A binding site built mostly from loops poses a problem of polar chemistry: its exposed backbone and charged side chains are well served by water, and a binder must repay the hydrogen bonds it displaces. The site considered here, on a bacterial EVE domain-containing protein, mixes such groups with several aromatic rings.

Target sequence: MAYWLVKSEPSAWSWQQQVAKGAKGEAWTGVRNFTARQNLVAMKKGDQAFFYHSNEGKEIVGIAEIIREAYPDPTDKTGRFVCVDIKADKPLKTPVTIAAVKADKRLADMALVKYSRLSVQPVTPAEWKMVCKMGGL

Starting nanobody (VHH): QLQLVESGGGLVQAGGSLRLSCTASGSTDDMGWFRQGPGKEREFVAYIDVVYGKTYYADSVKGRFTISRDNAKNTLYLQMNSLKSEDTAVYYCAAFRDGHPPPKEVWGKGTRVTVSS

A model of the two together, with the target as the first chain:
Amino acid sequence: MAYWLVKSEPSAWSWQQQVAKGAKGEAWTGVRNFTARQNLVAMKKGDQAFFYHSNEGKEIVGIAEIIREAYPDPTDKTGRFVCVDIKADKPLKTPVTIAAVKADKRLADMALVKYSRLSVQPVTPAEWKMVCKMGGL
Amino acid sequence: QLQLVESGGGLVQAGGSLRLSCTASGSTDDMGWFRQGPGKEREFVAYIDVVYGKTYYADSVKGRFTISRDNAKNTLYLQMNSLKSEDTAVYYCAAFRDGHPPPKEVWGKGTRVTVSS
């Protein structure tokens, strides 16, 4: 099992909207960075991802599950990019802000800290465990 | 609004070289070059990743084309060497915003490259 983080601007696609999609989930379209694309290609069904509200939110709010492995992104006119399908699994009891992550030296190497422009990121098992504890899970 | 302006296209003999430039009106994320040949769909040429500065190339141009970026000038370059008639196309600069749901991609108007045999 691998762990990931996906970013979404809450004014465009919020955690609440993701929850409303239920078990059918959401095609995670719009990834246009090649590093993020490679991360999507590496995802397996059943992998878990933090759902991060970017921009105005700046916090991890929930956990999603990968329910469909990478396939061509139907919104991509170039044919070079892919998407996965995700569903909401459960919210964090307490959202974990980017400020809280940056303040914890154990998380200094987390991709969320190092790569602000990367919308799909790997998370190590150790980082996953720490952030889950911070979120009351 | 972000605008992209390509330049440097022209007529060149096979085996020759050209350098394309793309100037952005402001800061950009990832950028790339695409091309559309006569009667063909637009295809990927080269890409530069903002996260690591990593470059990617279509197989048809590997070893002949080099993408680079000057962040101080907001300018993307494509050095095209050993040009072939198959490289004849309109070359487009593109900038991408990464994220779900998809934001608009920004494209330039293109610059024409004609490779004569």

All structures and changes in binding reported here are predicted, and none is measured. Numbering runs sequentially along each chain, not by an antibody scheme, and residues belong to the binder unless assigned to the target. Each design is compared with the parent, the best variant so far, and its swaps carry forward only if it ranks higher. The starting nanobody has no reliable bound pose, so its contacts are unknown.

## Design 1: position 49

Threonine stands in place of Asp49, in the second binding loop, CDR2. What this swap does, basically, is reduce predicted binding. The pose remains uncertain, so no contact explains the loss.

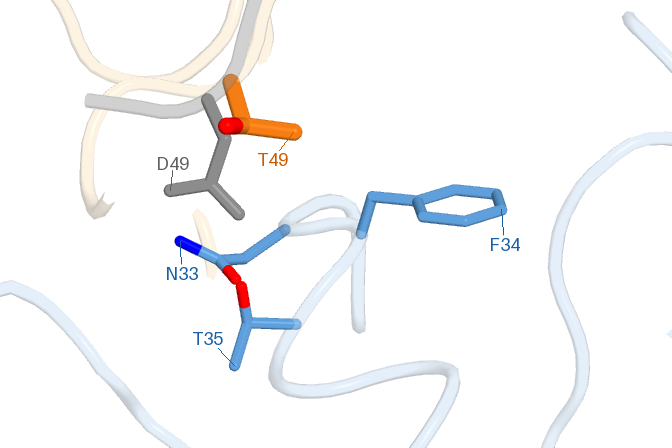
Threonine (orange) in place of Asp49 (gray), with target Asn33, Phe34 and Thr35 in blue. Throughout, dashed lines are the polar contacts of just the one model drawn; the text follows the consensus of the predictions, so the two can differ.

## Design 2: position 56

Leucine is put in place of Tyr56, just beyond CDR2. What this does to modelled binding is leave it about as it is, and the swap is not kept. Leu56 rests against target Phe34, a contact that may not need a second ring.

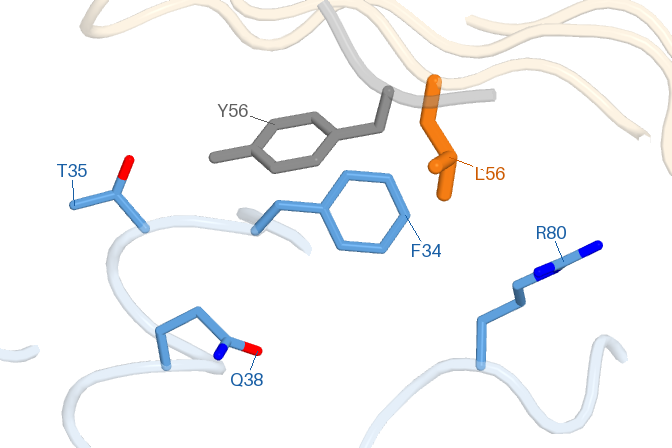
Leucine in place of Tyr56, with target Phe34, Thr35 and Gln38.

## Design 3: positions 49 and 50

CDR2 takes serine in place of Asp49 and glutamate in place of Val50. This variant is predicted to be less able to bind. No dependable pose emerges, and the two effects cannot be separated.

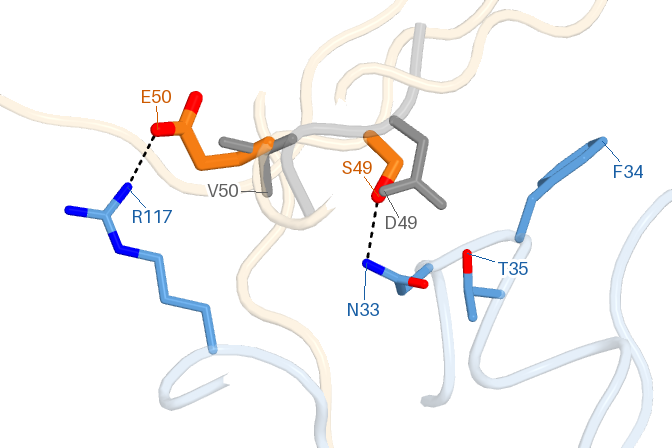
Serine and glutamate in place of Asp49 and Val50, with target Asn33 and Arg117.

## Design 4: position 99

Alanine stands in place of Gly99, in CDR3. Placed in the parent, it shifts computed binding favorably and is carried forward. A pose is now defined, with a hydrogen bond between the backbones of Ala99 and target Gly30. The methyl group may help by restricting a flexible loop.

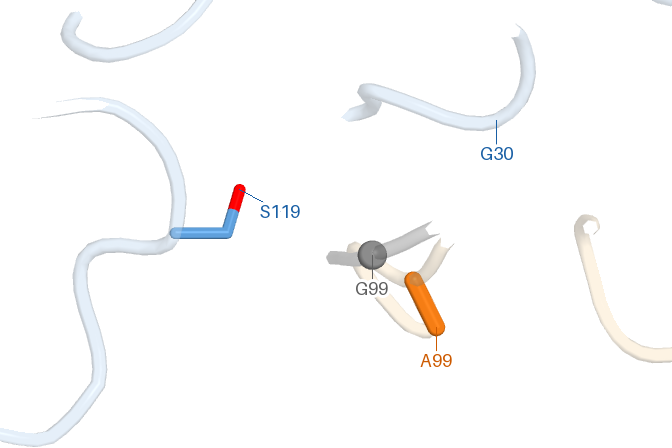
Alanine in place of Gly99, with target Gly30 and Ser119.

## Design 5: positions 47 and 98

Tryptophan in place of Tyr47 accompanies arginine in place of Asp98. Both original residues hydrogen-bond to the backbone of target Arg32. Tyr47, just before CDR2, also meets target Phe34, while Asp98 bonds to target Ser119 and lies against target Val31 and Asn33. Together, the swaps appear to disfavor predicted binding. The pose becomes uncertain, perhaps because added bulk and reversed charge disrupt this network.

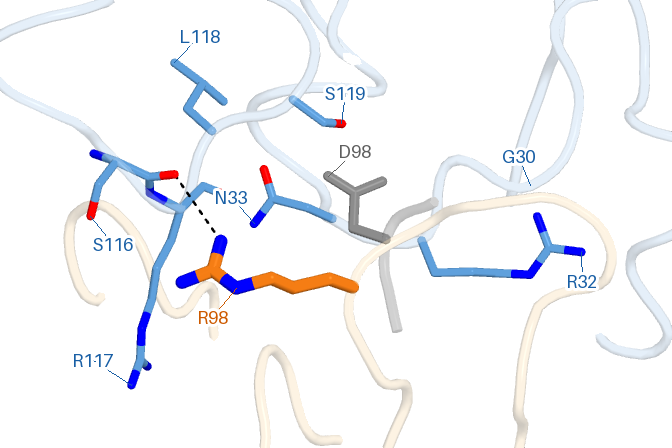
Arginine in place of Asp98, with target Arg32, Asn33 and Ser119.

## Design 6: positions 52 and 96

Tryptophan comes in place of Tyr52, which touches target Thr35 and Tyr115, and leucine in place of Phe96, which leans on target Arg32. What the pair does, basically, is leave expected binding about as it was. Trp52 keeps only the Tyr115 contact, Leu96 grazes Arg32, and Tyr47 gains a hydrogen bond to the backbone of target Phe34. Gains and losses may cancel.

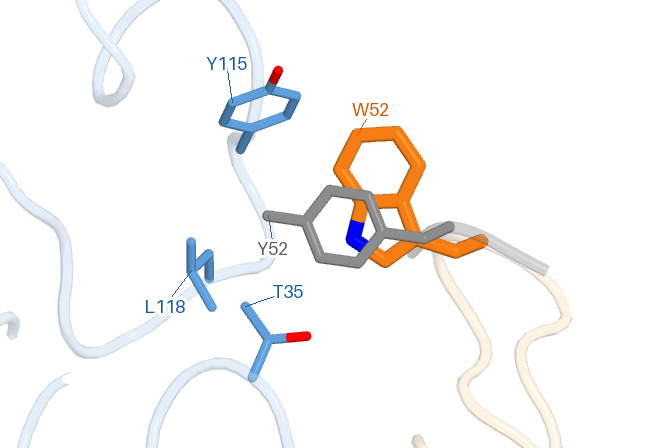
Tryptophan in place of Tyr52, with target Thr35 and Tyr115.

## Design 7: positions 96 and 99

CDR3 takes leucine in place of Phe96 and aspartate in place of Ala99, which contact target Arg32 and Gly30, respectively. What this does to predicted binding is weaken it, and the pose is unresolved. Since design 6 tolerates Leu96, suspicion falls on the aspartate, whose charge might repel target Glu9.

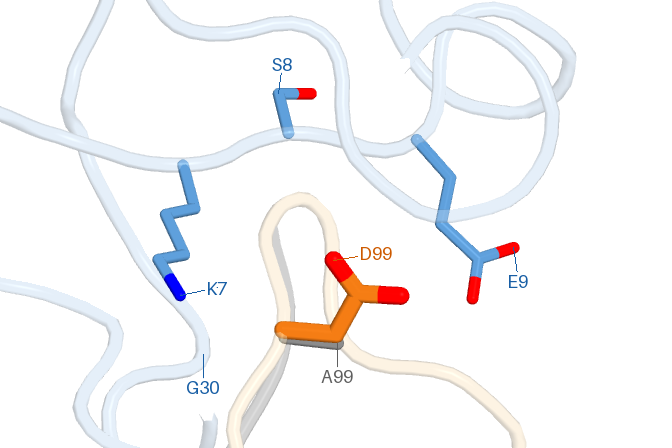
Aspartate in place of Ala99, with target Glu9 and Gly30.

## Design 8: positions 52 and 99

Valine in place of Tyr52 removes the ring beside target Thr35 and Tyr115, and glycine in place of Ala99 alters the partner of target Gly30. The variant is expected to be less able to bind. It cannot be reliably positioned. Design 4 implicates the glycine, leaving valine's share unknown.

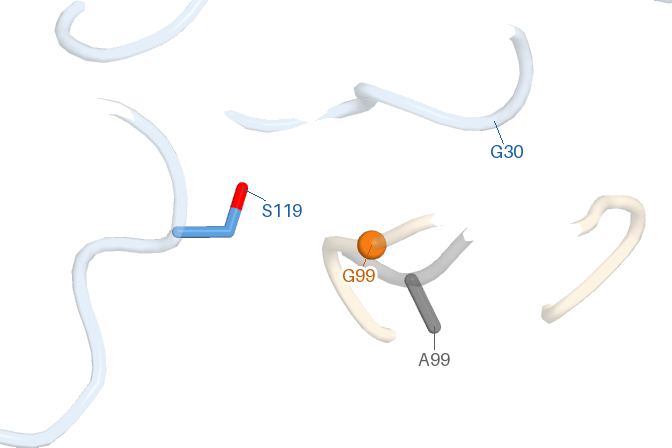
Glycine in place of Ala99, with target Gly30 and Ser119.

## Design 9: position 49

Glutamine stands in place of Asp49, which hydrogen-bonds to target Asn33. In the parent, it shifts modelled binding unfavorably. Gln49 bonds to both Asn33 and Thr35 of the target, but Tyr52 loses its packing on Thr35. The added bond apparently cannot make up for a longer, uncharged side chain.

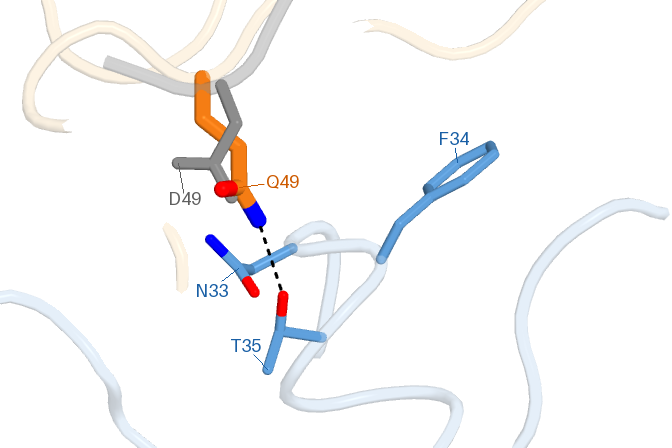
Glutamine in place of Asp49, with target Asn33 and Thr35.

## Design 10: positions 51 and 98

Glutamate comes in place of Val51, which rests on target Arg117, and histidine in place of Asp98, the partner of target Arg32 and Ser119. Together they appear to disfavor computed binding strongly. No clear pose remains, and lost nonpolar packing or lost carboxylate hydrogen bonds could each contribute.

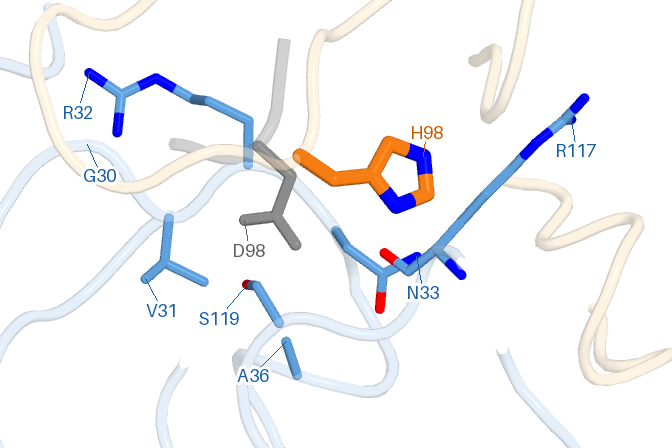
Histidine in place of Asp98, with target Arg32, Asn33 and Ser119.

## Design 11: positions 51 and 97

Tyrosine in place of Val51, against target Arg117, is paired with glutamine in place of Arg97, which only brushes target Gly30 and Arg32. What they do, basically, is reduce predicted binding sharply. Without a trustworthy pose, crowding by the larger ring and a change in CDR3 shape are both conjecture.

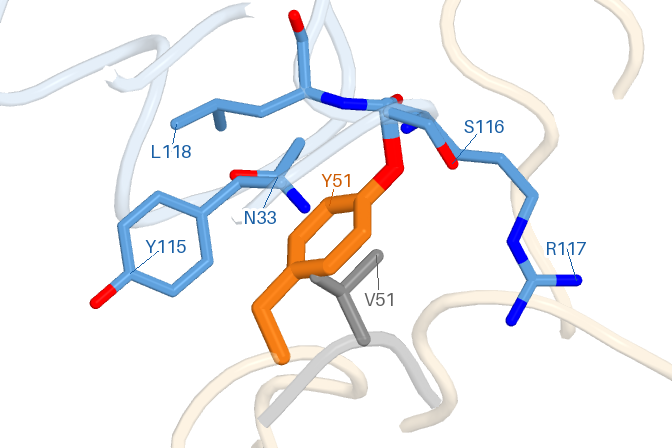
Tyrosine in place of Val51, with target Tyr115 and Arg117.

## Design 12: position 100

Methionine stands in place of His100, which lies against target Trp13, Glu26 and Trp28 and hydrogen-bonds to target Glu26 and the Thr29 backbone. What the swap does to expected binding is weaken it. The pose becomes unreliable, plausibly because methionine offers bulk without the ring's hydrogen-bonding nitrogens.

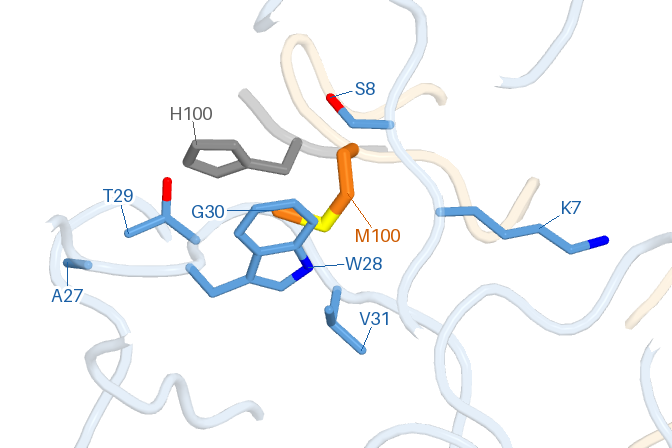
Methionine in place of His100, with target Trp28 and Thr29.

## Design 13: position 49

Alanine in place of Asp49 removes the carboxylate that bonds to target Asn33. The variant is predicted to be less able to bind. Ala49 scarcely reaches target Phe34, and Tyr52 again loses target Thr35, suggesting that aspartate also helps position its neighbors.

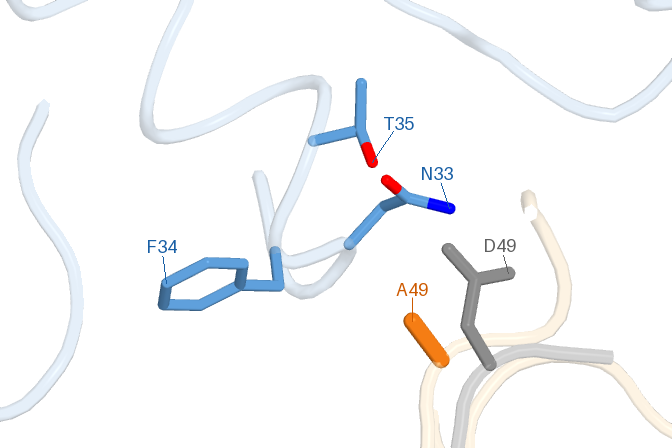
Alanine in place of Asp49, with target Asn33 and Phe34.

## Design 14: positions 49 and 52

Tyrosine comes in place of Asp49, the partner of target Asn33, and methionine in place of Tyr52, beside target Thr35 and Tyr115. In the parent, they shift computed binding very unfavorably, leaving the pose undefined. Losing Asp49 probably contributes, though methionine's part is not isolated.

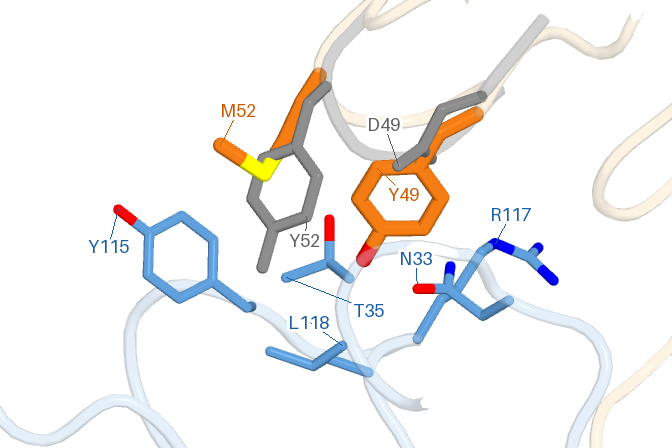
Tyrosine and methionine in place of Asp49 and Tyr52, with target Asn33, Thr35 and Tyr115.

## Design 15: positions 99 and 100

Glycine in place of Ala99 and arginine in place of His100 alter the segment bonded to target Glu26, Thr29 and Gly30. Together they appear to disfavor modelled binding. Contacts cannot be assigned, but glycine may loosen the loop, and arginine may fit the histidine's site poorly.

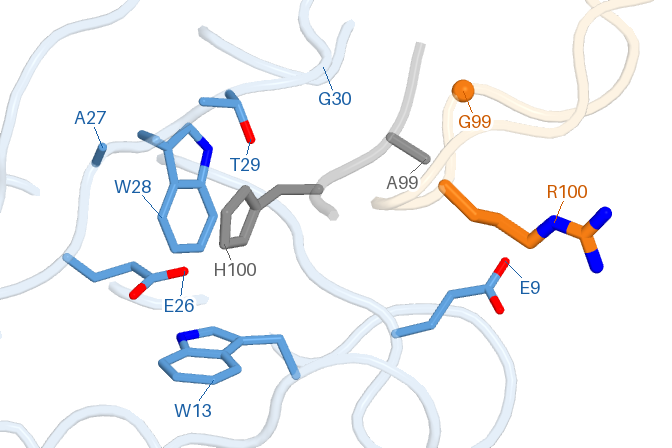
Glycine and arginine in place of Ala99 and His100, laid onto the parent's pose, with target Trp13, Glu26 and Trp28.

## Design 16: positions 56 and 99

Leucine stands in place of Tyr56, on target Phe34, and histidine in place of Ala99, bonded to target Gly30. What they do, basically, is leave predicted binding about as it was. Both contacts persist, His99 touches and hydrogen-bonds to target Glu9, and Tyr47 bonds to the backbone of target Phe34. The new bonds may merely repay the cost of shedding water.

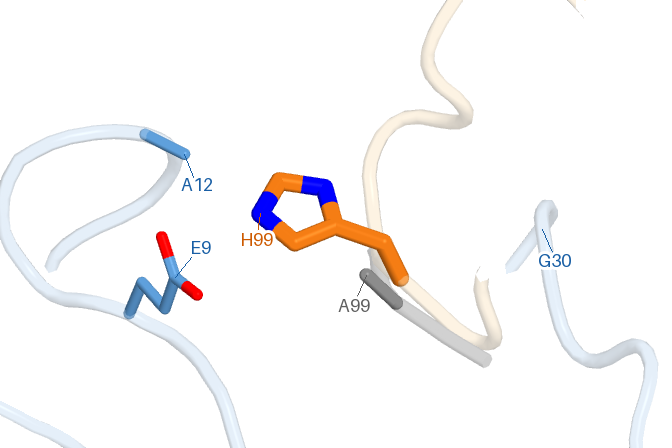
Histidine in place of Ala99, with target Glu9 and Gly30.

## Design 17: positions 30 and 105

CDR1 takes asparagine in place of Asp30, which hydrogen-bonds to target Asn33, and CDR3 takes aspartate in place of Glu105, which forms a salt bridge with target Arg32. What this does to predicted binding is strengthen it greatly, and both swaps join Ala99 in the parent.

Both interactions survive, and Asn30 also packs against target Asn33, although Asp105 lies near the like charge of target Asp76. The binder's Phe34 now meets target Arg80. Tyr47 trades its bond to target Arg32 for bonds to target Asn33 and the target's Phe34 backbone, while Tyr52 leaves target Thr35. A neutral amide and a shorter acid may let the interface settle more closely, but neither can be credited alone.

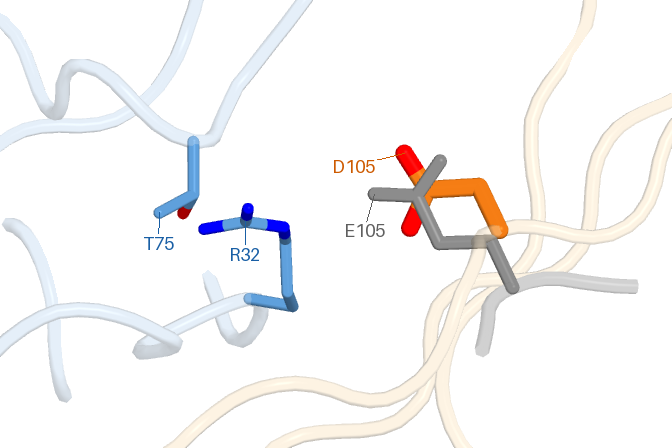
Aspartate in place of Glu105, with target Arg32 and Thr75.

## Design 18: positions 54 and 103

Isoleucine comes in place of Lys54, which grazes target Thr35 from CDR2, and glycine in place of Pro103, a CDR3 residue with no lasting target contact. The variant is predicted to be better able to bind, and both swaps are kept. Neither new residue adds a contact. Elsewhere, Pro101 gains target Trp13, Asp98 packs toward target Asn33 and away from Val31, and Phe96 loses target Phe81. An indirect adjustment of CDR3 is possible, but the contacts do not settle the cause.

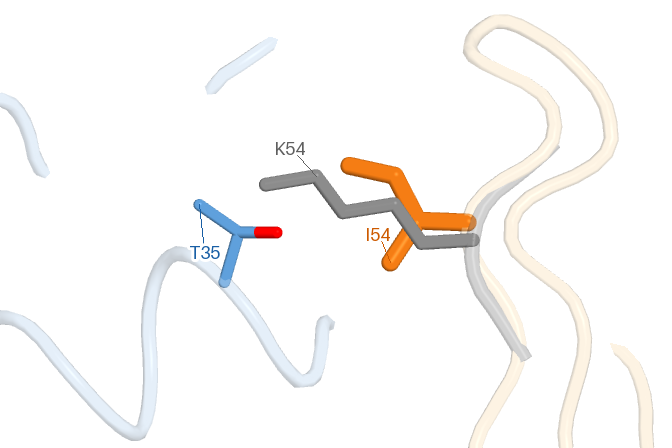
Isoleucine in place of Lys54, with target Thr35.

## What the predictions favor

Design 18 ranks highest, with predicted binding far better than that of the start and a confidently modelled interface. It carries Asn30, Ile54, Ala99, Gly103 and Asp105.

Final sequence: QLQLVESGGGLVQAGGSLRLSCTASGSTDNMGWFRQGPGKEREFVAYIDVVYGITYYADSVKGRFTISRDNAKNTLYLQMNSLKSEDTAVYYCAAFRDAHPPGKDVWGKGTRVTVSS

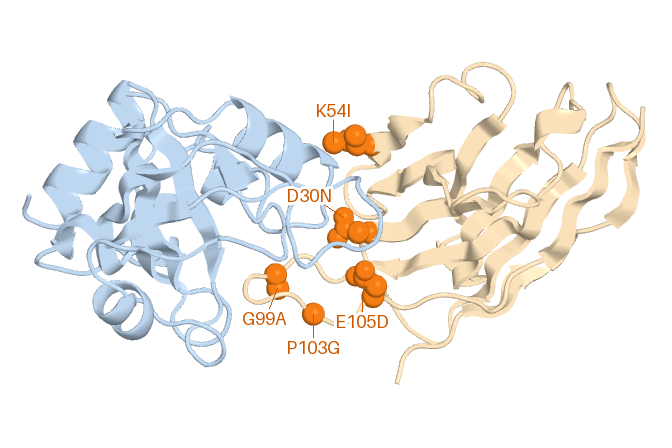
The final complex, with the target pale blue, the binder pale orange and side chains that differ from the start as orange spheres.

The predictions favor a precise polar center. Asn30, Tyr47, Asp49 and Asp98 all hydrogen-bond to target Asn33, and Asp105 pairs with target Arg32. Nonpolar and aromatic side chains surround them: Phe44, Tyr47 and Tyr56 cover target Phe34, Val51 and Tyr52 meet target Arg117, as does the acid Asp29, and Tyr52 also reaches target Tyr115. In CDR3, alanine suffices at position 99 to support the backbone bond to target Gly30, while position 100 suits a hydrogen-bonding ring among target Trp13, Glu26 and Trp28.

Leucine is tolerated at 56, as are Trp52 with Leu96 and His99 with Leu56, though without predicted gain. The models argue against replacing Asp49 or His100 and against glycine at 99. On the weaker evidence of paired swaps, they also disfavor aspartate at 99, glutamate or tyrosine at 51, and arginine or histidine in place of Asp98.